# Shaping a nanobody against a bacterial HPt domain protein

The target is a bacterial protein containing an HPt (histidine phosphotransfer) domain. The site of interest lies mostly on helices, where hydrophobic side chains sit among charged ones.

Target sequence: MSTEKIRVAIDPDLQDLIPGFLENRGKDLGKMREALLAEDLEILRSIGHSLKGVGGGYGFHRISEIGAAIETSAKAGDLDSITPQLDNLADYLERLEVVYE

Starting nanobody sequence: QVQLVETGGGLVQPGGSLRLSCTASGFLFFLYAMNWVRQAPGKGLEWLSGIDAFTGRKYYADSVKGRFTISRDNAKNTLYLQMNSLQPDDTAVYFCAKSGGREILYNLNAPGIIWGQGTQVTVSS

Modelled complex:
């Protein structure tokens, strides 16, 4: 049961952007899950790289860490390491509680 | 303006199957866990199944596990319940529901629950 929340404080000036940001992360999860089944390392690398870059800009540093790990594993051809990272991203997004200041 | 609309109910013979749909509007469907709940004639509400928003983890009451399958399509803002091996005891009004927060419904009496209008399922010879 997912009772433990991950609270992240975000600049109130970004509040209007957060729903779209989170929706795009859900789409990224879907694309990466499909890419993983297809063993498409380039799609995994590309999305991992994008997650690495966008997470920090909003203050979601865990997303950047997960993105970097996915990119590194995809470059190494290590599909087995990517599965748990997709699970980590999904769990993070599920438990995330955004607060503004 | 928040709305949940169930469809797909009807009359089916014992052993039959039905697929229910619930179309959501007025809120960001992709953020929320979603639930199916039913109410048999003269009975209270019974939670049946839930599905998380991002993990996709699925939860089932023992009474329906193995016979019912919950799923969702975030692009269509739609929640589904595939019901197989239906029995007369499955006769009920079926509701989709969203809790007041992002989590699965754990308390059917909690404030803030959004309910659909329900769709009737009748299992009879």
């Amino acid at each position: 049961m997912s009772t433990e929340k991950i609270r992240v404080a975000i600049d109130p000036d970004l509040q209007d952007l957060i729903p779209g940001f989170l929706e795009n992360r859900g789409k990224d999860l879907g694309k990466m899950r499909e890419a993983l089944l297809a063993e498409d390392l380039e799609i995994l690398r590309s999305i991992g790289h994008s997650l690495k870059g966008v997470g920090g800009g909003y203050g979601f540093h865990r997303i950047s860490e997960i993105g970097a790990a996915i990119e590194t594993s995809a470059k190494a051809g290590d599909l087995d390491s990517i599965t748990p990272q997709l699970d980590n991203l999904a769990d993070y997004l599920e438990r995330l509680e955004v607060v503004y200041e | 303006q928040v709305q949940l609309v169930e469809t797909g109910g009807g009359l089916v013979q014992p052993g039959g199957s039905l697929r229910l749909s619930c179309t959501a509007s007025g809120f960001l469907f992709f953020l929320y866990a979603m639930n199916w709940v039913r109410q048999a004639p003269g009975k209270g509400l019974e939670w049946l199944s839930g599905i998380d928003a991002f993990t996709g983890r699925k939860y089932y009451a023992d009474s329906v596990k193995g016979r019912f399958t919950i799923s969702r399509d975030n692009a269509k803002n739609t929640l589904y319940l595939q019901m197989n091996s239906l029995q007369p005891d499955d006769t009920a009004v079926y509701f989709c529901a969203k809790s007041g927060g992002r989590e699965i419904l754990y308390n059917l009496n909690a404030p803030g629950i959004i309910w659909g209008q329900g769709t009737q399922v009748t299992v009879s010879s």

Every structure here, and every verdict on how an edit affects binding, comes from computation rather than measurement. Each step edits the incumbent, the best design so far. Edited residues always belong to the nanobody, and numbering runs sequentially along each chain instead of following an antibody scheme.

## Where CDR1 and CDR2 meet the helices

Step 1 changes aspartate 52 to asparagine and alanine 53 to aspartate, both in CDR2. Asp52 rests against the target's Glu94 despite their shared negative charge, and the Ala53 backbone hydrogen-bonds to that glutamate. Predicted binding is far weaker. No reliable pose emerges, but the pair may simply move an unwelcome charge to a more cramped position.

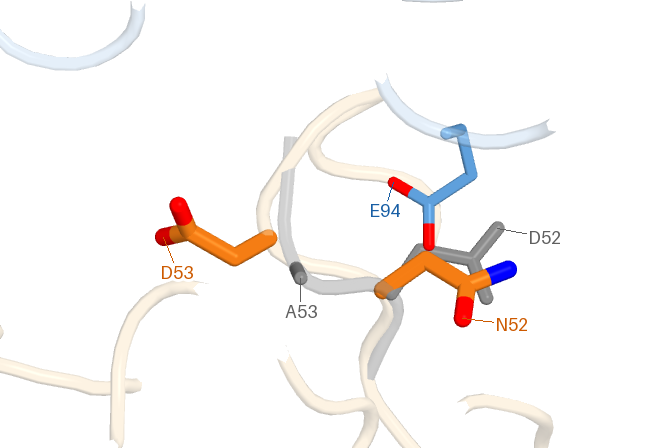
Aspartate 52 to asparagine and alanine 53 to aspartate, overlaid on the earlier pose near target Glu94, with old side chains gray, new ones orange and target residues blue. Dashes in these pictures mark polar contacts in a single prediction; the description keeps to bonds found in a majority of the models.

Step 2 changes leucine 31 to methionine and alanine 53 to arginine. Leu31, in CDR1, touches target Leu22, while Ala53 bonds to target Glu94. The variant ranks far lower and cannot be placed with confidence. Both charges have now fared badly at 53, hinting at limited room, although neither is tested alone.

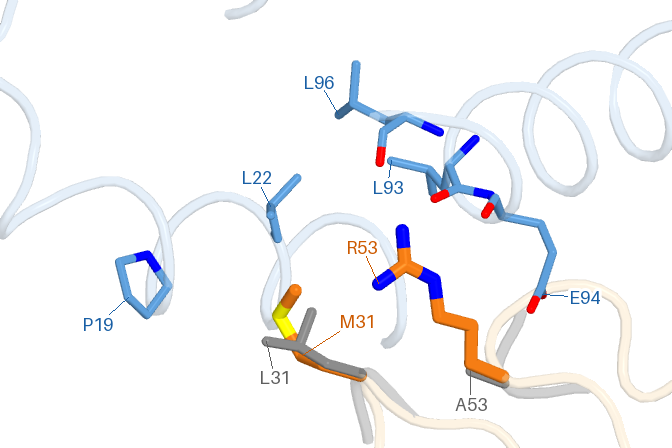
Leucine 31 to methionine and alanine 53 to arginine, overlaid on the earlier pose near target Leu22 and Glu94.

## The rim and CDR3

Step 3 changes glycine 56 to leucine in CDR2 and tyrosine 106 to valine in CDR3. Gly56 has no lasting contact, and Tyr106 lies against target Met1. Predicted affinity rises, and both edits enter the incumbent. Leu56 only grazes target Arg33, Val106 has no steady partner, and the binder's Leu31 loses target Leu22. These contacts do not explain the gain.

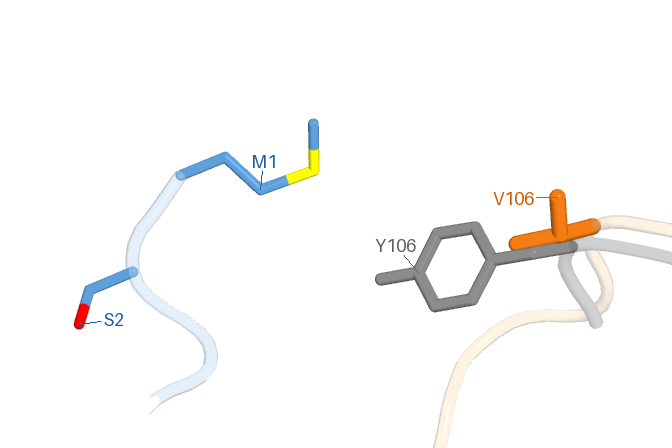
Tyrosine 106 to valine, beside target Met1 and Ser2.

Step 4 changes phenylalanine 30 to histidine and arginine 102 to histidine. Phe30, in CDR1, covers target Leu22 and Glu23, while Arg102, in CDR3, hydrogen-bonds to the target backbone at Leu93 and Leu96. The result is a far poorer predicted binder with no dependable pose. Histidine probably cannot match arginine's reach, though the edit at 30 may also contribute.

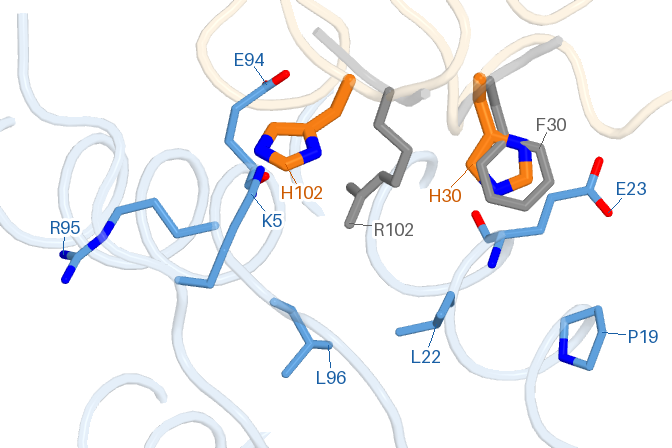
Phenylalanine 30 to histidine and arginine 102 to histidine, overlaid on the earlier pose near target Leu22, Glu23 and Leu96.

## The helical face

Step 5 changes aspartate 52 to lysine and phenylalanine 54 to lysine. Asp52 adjoins target Glu94. Phe54 nestles among the target's Gly26, Leu29, Ala90, Leu93 and Glu94, with backbone hydrogen bonds to Arg33 and Glu94. Predicted affinity falls steeply, and the pose is uncertain. Burying a charge in that largely nonpolar pocket is a plausible cause.

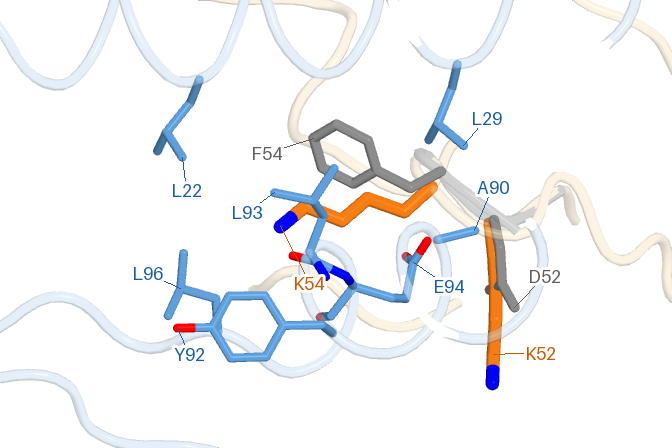
Aspartate 52 to lysine and phenylalanine 54 to lysine, overlaid on the earlier pose near target Leu29, Leu93 and Glu94.

Step 6 changes phenylalanine 30 to leucine and arginine 57 to tyrosine. Phe30 leans on target Leu22 and Glu23, whereas Arg57, in CDR2, has no consistent contact. This design is predicted to bind far more weakly. Leucine keeps position 30 hydrophobic, and without a trustworthy pose the loss remains unexplained.

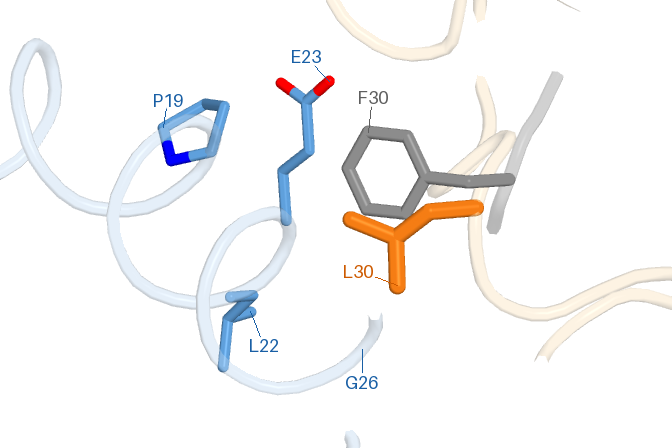
Phenylalanine 30 to leucine, beside target Pro19, Leu22, Glu23 and Gly26.

Step 7 changes alanine 53 to lysine and phenylalanine 54 to valine. Both old residues bond to target Glu94 through their backbones, and Phe54 fills the pocket. The variant ranks far below the incumbent, with no settled placement. Valine is probably too short to replace the ring, and lysine may crowd the loop.

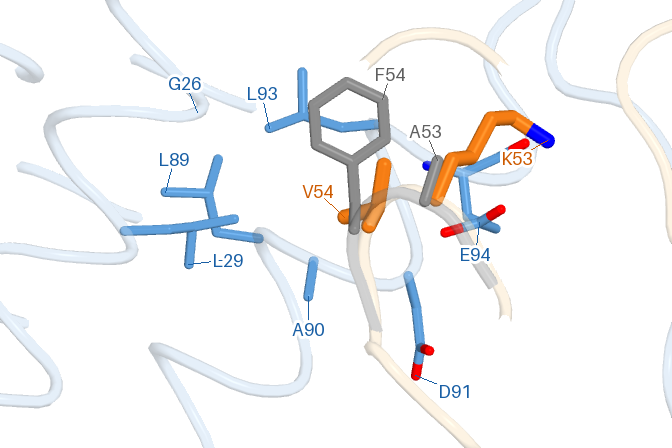
Alanine 53 to lysine and phenylalanine 54 to valine, overlaid on the earlier pose near target Leu29, Ala90 and Glu94.

Step 8 changes phenylalanine 30 to leucine and phenylalanine 54 to arginine, replacing the ring over target Leu22 and Glu23 and the ring in the pocket. Predicted binding is much weaker, and no clear pose results. Arginine seems ill suited to a nonpolar hollow, but Leu30, shared with step 6, is also a suspect.

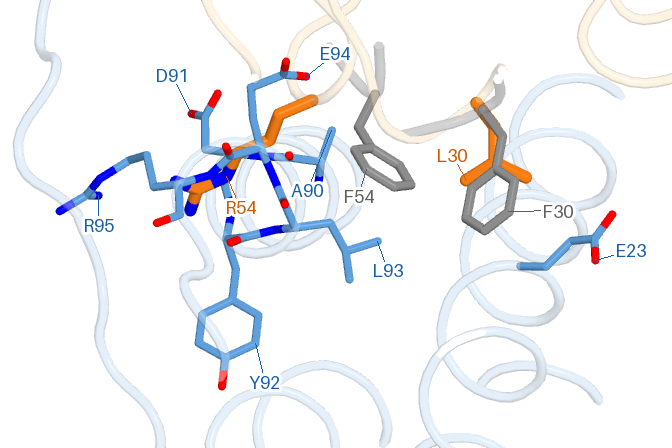
Phenylalanine 30 to leucine and phenylalanine 54 to arginine, overlaid on the earlier pose near target Glu23, Leu93 and Glu94.

Step 9 changes phenylalanine 30 to glycine and aspartate 52 to lysine. Phe30 contacts target Leu22 and Glu23, and Asp52 faces the like charge of target Glu94. The variant is predicted to bind more tightly and becomes the incumbent, with both edits carried forward.

The Gly30 backbone now hydrogen-bonds to target Glu23. Nearby, the binder's Leu28 gains contact with that glutamate, and its Leu31 meets target Pro19 and Leu22. Lys52 lies against target Glu94. Removing the side chain at 30 may let CDR1 settle closer in a way that leucine and histidine would not, while lysine likely relieves charge repulsion. Neither edit can claim the gain alone, but the result suggests that Lys54 is the main liability in step 5.

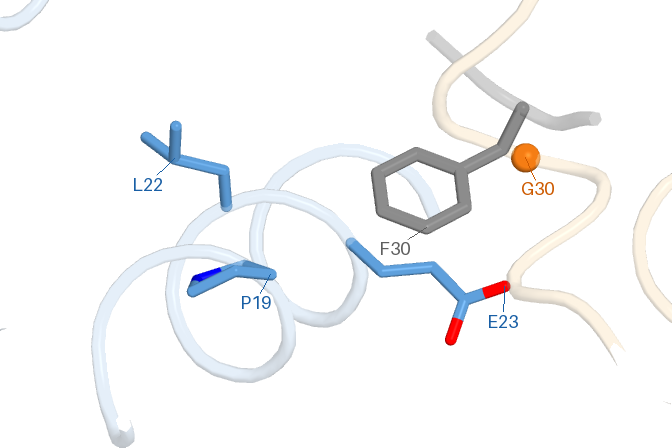
Phenylalanine 30 to glycine, beside target Pro19, Leu22 and Glu23.

## Around the target's Glu94

Step 10 changes lysine 52 to histidine and threonine 55 to arginine. Lys52 touches target Glu94. Thr55 touches target Ala90 and Glu94, bonding to the latter through both backbone and side chain. Predicted affinity drops sharply.

His52 still meets the glutamate, and Arg55 keeps the backbone bond and adds a salt bridge to target Asp91. However, threonine's side-chain bond is gone, and the binder's Arg102 loses its bond to target Leu96. The new salt bridge apparently does not repay what the pair disturbs.

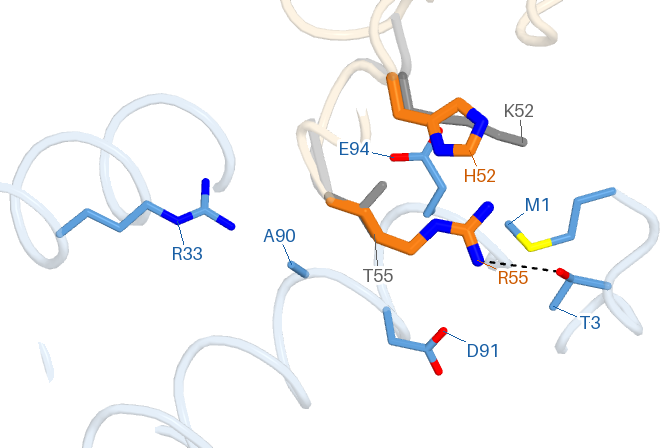
Lysine 52 to histidine and threonine 55 to arginine, beside target Ala90, Asp91 and Glu94.

Step 11 changes leucine 31 to asparagine and phenylalanine 54 to asparagine. Leu31 spans target Pro19, Leu22 and Glu23, and Phe54 occupies the pocket. The design ranks far lower and lacks a reliable pose. Small polar amides are probably poor substitutes on these mostly hydrophobic surfaces.

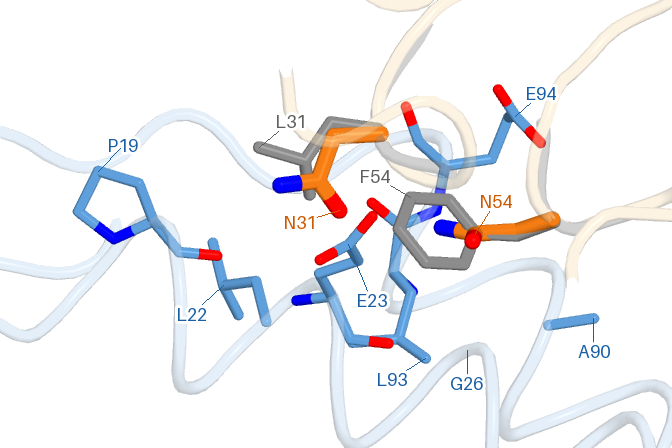
Leucine 31 to asparagine and phenylalanine 54 to asparagine, overlaid on the earlier pose near target Pro19, Leu22 and Leu93.

## The CDR1 and CDR3 flanks

Step 12 changes phenylalanine 29 to methionine and glutamate 103 to aspartate. Phe29 just brushes target Glu23, and Glu103 forms a salt bridge with target Lys5. Predicted binding is weaker. Met29 makes no lasting contact, and Asp103 scarcely reaches the lysine, presumably because it is one carbon shorter. The binder's Gly30 also loses its bond to target Glu23, and its Leu56 no longer rests on target Arg33, so the cost may be spread across loops.

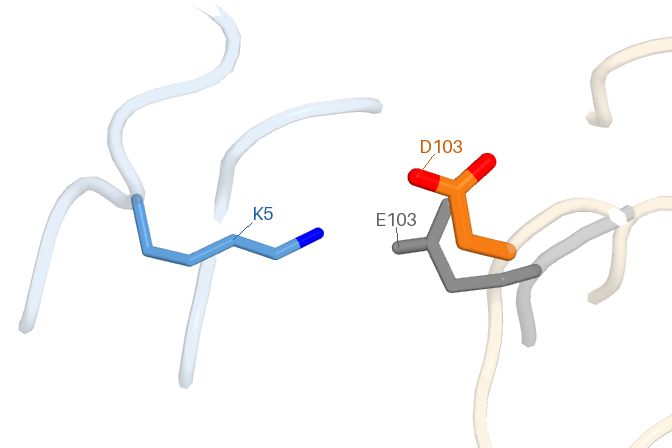
Glutamate 103 to aspartate, beside target Lys5.

## The tip of CDR2

Step 13 changes phenylalanine 54 to alanine and threonine 55 to asparagine. Together the old residues fill the pocket and grip target Glu94. This is a much poorer predicted binder. The nanobody adopts a different pose in which neither new residue holds a steady contact, suggesting that the original pair anchors its orientation.

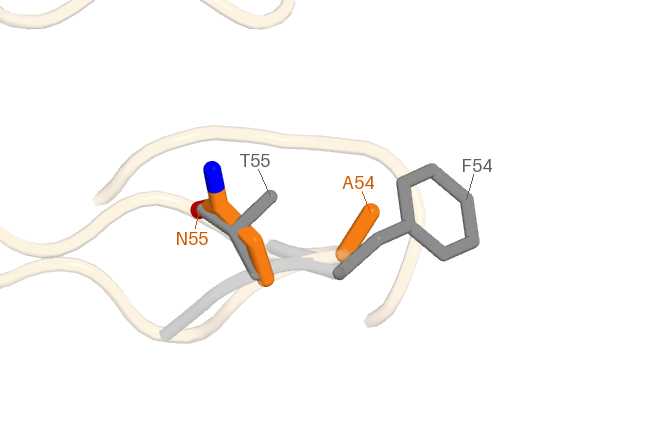
Phenylalanine 54 to alanine and threonine 55 to asparagine, with the old binder overlaid on the new pose and no target residue near enough to draw.

Step 14 changes phenylalanine 29 to tyrosine and phenylalanine 54 to isoleucine. Phe29 skims target Glu23, while Phe54 reaches across the pocket to target Gly26 and Leu29. Predicted affinity falls a long way. Tyr29 makes the same light contact as before. Ile54 keeps the backbone bonds and still touches target Ala90, Leu93 and Glu94, but misses Gly26 and Leu29. Hydrophobicity alone therefore seems insufficient without the ring's reach, although Tyr29 cannot be cleared.

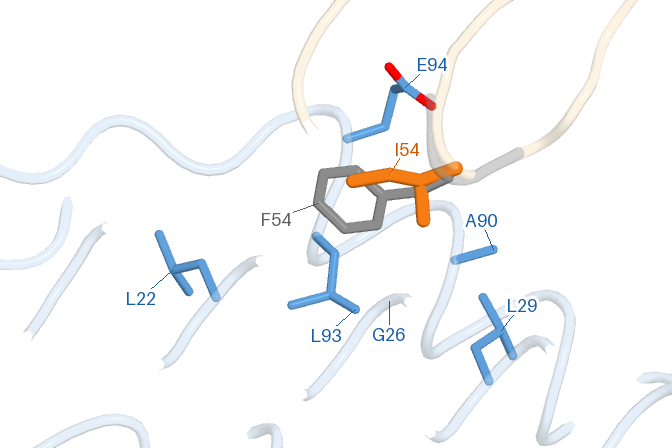
Phenylalanine 54 to isoleucine, among target Gly26, Leu29, Ala90, Leu93 and Glu94.

Step 15 changes alanine 53 to glycine and threonine 55 to aspartate, both at positions that hydrogen-bond to target Glu94. The variant ranks lower. Gly53 loses its bond, and Asp55 keeps the backbone bond but trades threonine's side-chain bond for a negative charge beside the glutamate. The binder's Phe54 gains target Leu22 and loses Ala90. Repulsion and a looser loop are both plausible causes.

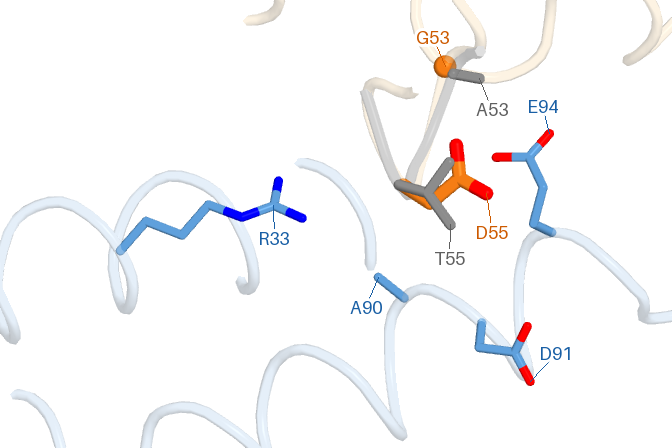
Alanine 53 to glycine and threonine 55 to aspartate, beside target Arg33, Ala90, Asp91 and Glu94.

Step 16 changes alanine 53 to lysine and phenylalanine 54 to arginine. Ala53 bonds to target Glu94, and Phe54 sits in the neighbouring pocket. Predicted binding is far weaker, with no credible pose. Even next to an acidic residue, long positive side chains seem not to suit these positions.

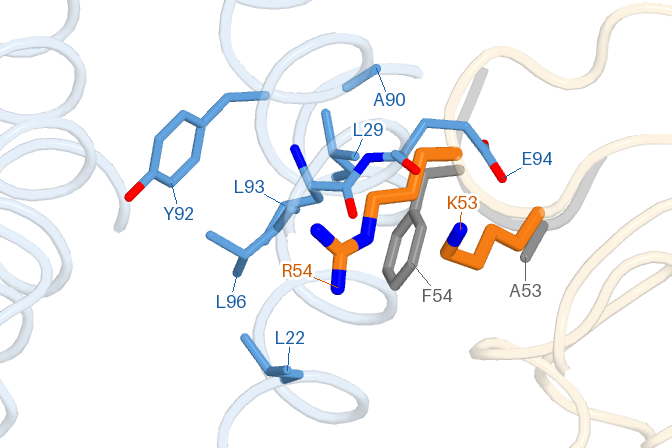
Alanine 53 to lysine and phenylalanine 54 to arginine, overlaid on the earlier pose near target Leu29, Leu93 and Glu94.

## The whole interface

The best design is the incumbent from step 9, carrying Gly30, Lys52, Leu56 and Val106. It ranks far higher than the start, and its interface is predicted with confidence.

Final sequence: QVQLVETGGGLVQPGGSLRLSCTASGFLFGLYAMNWVRQAPGKGLEWLSGIKAFTLRKYYADSVKGRFTISRDNAKNTLYLQMNSLQPDDTAVYFCAKSGGREILVNLNAPGIIWGQGTQVTVSS

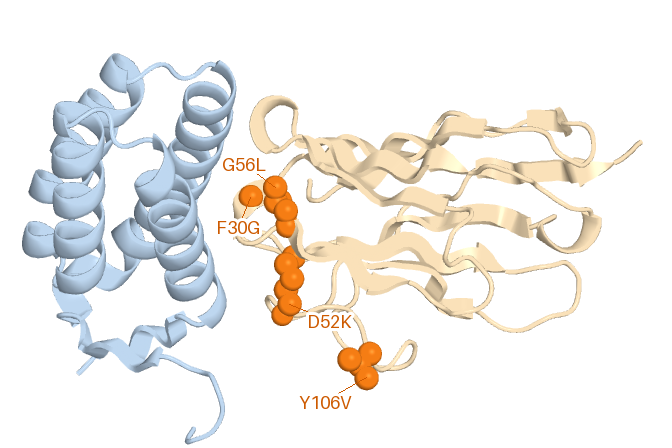
The final complex, with the target pale blue, the binder pale orange and side chains that differ from the start as orange spheres.

The predictions favor an interface centred on CDR2. Phenylalanine at 54 spans the pocket from target Gly26 and Leu29 to Ala90 and Leu93. Around target Glu94, they favor a small alanine at 53, a hydrogen-bonding threonine at 55 and lysine at 52. In CDR1, they favor glycine at 30, which arrives together with Lys52, and leucines at 28 and 31 against the target helix. At the edges, the binder's Leu56 rests on target Arg33, its long Arg102 reaches the target backbone, and its Glu103 pairs with target Lys5.

Because edits come in pairs, these single-position preferences are inferences. With that caution, the predictions argue against smaller, polar or charged replacements at 54, bulky or charged residues at 53, acids facing target Glu94, and shorter side chains at 102 and 103.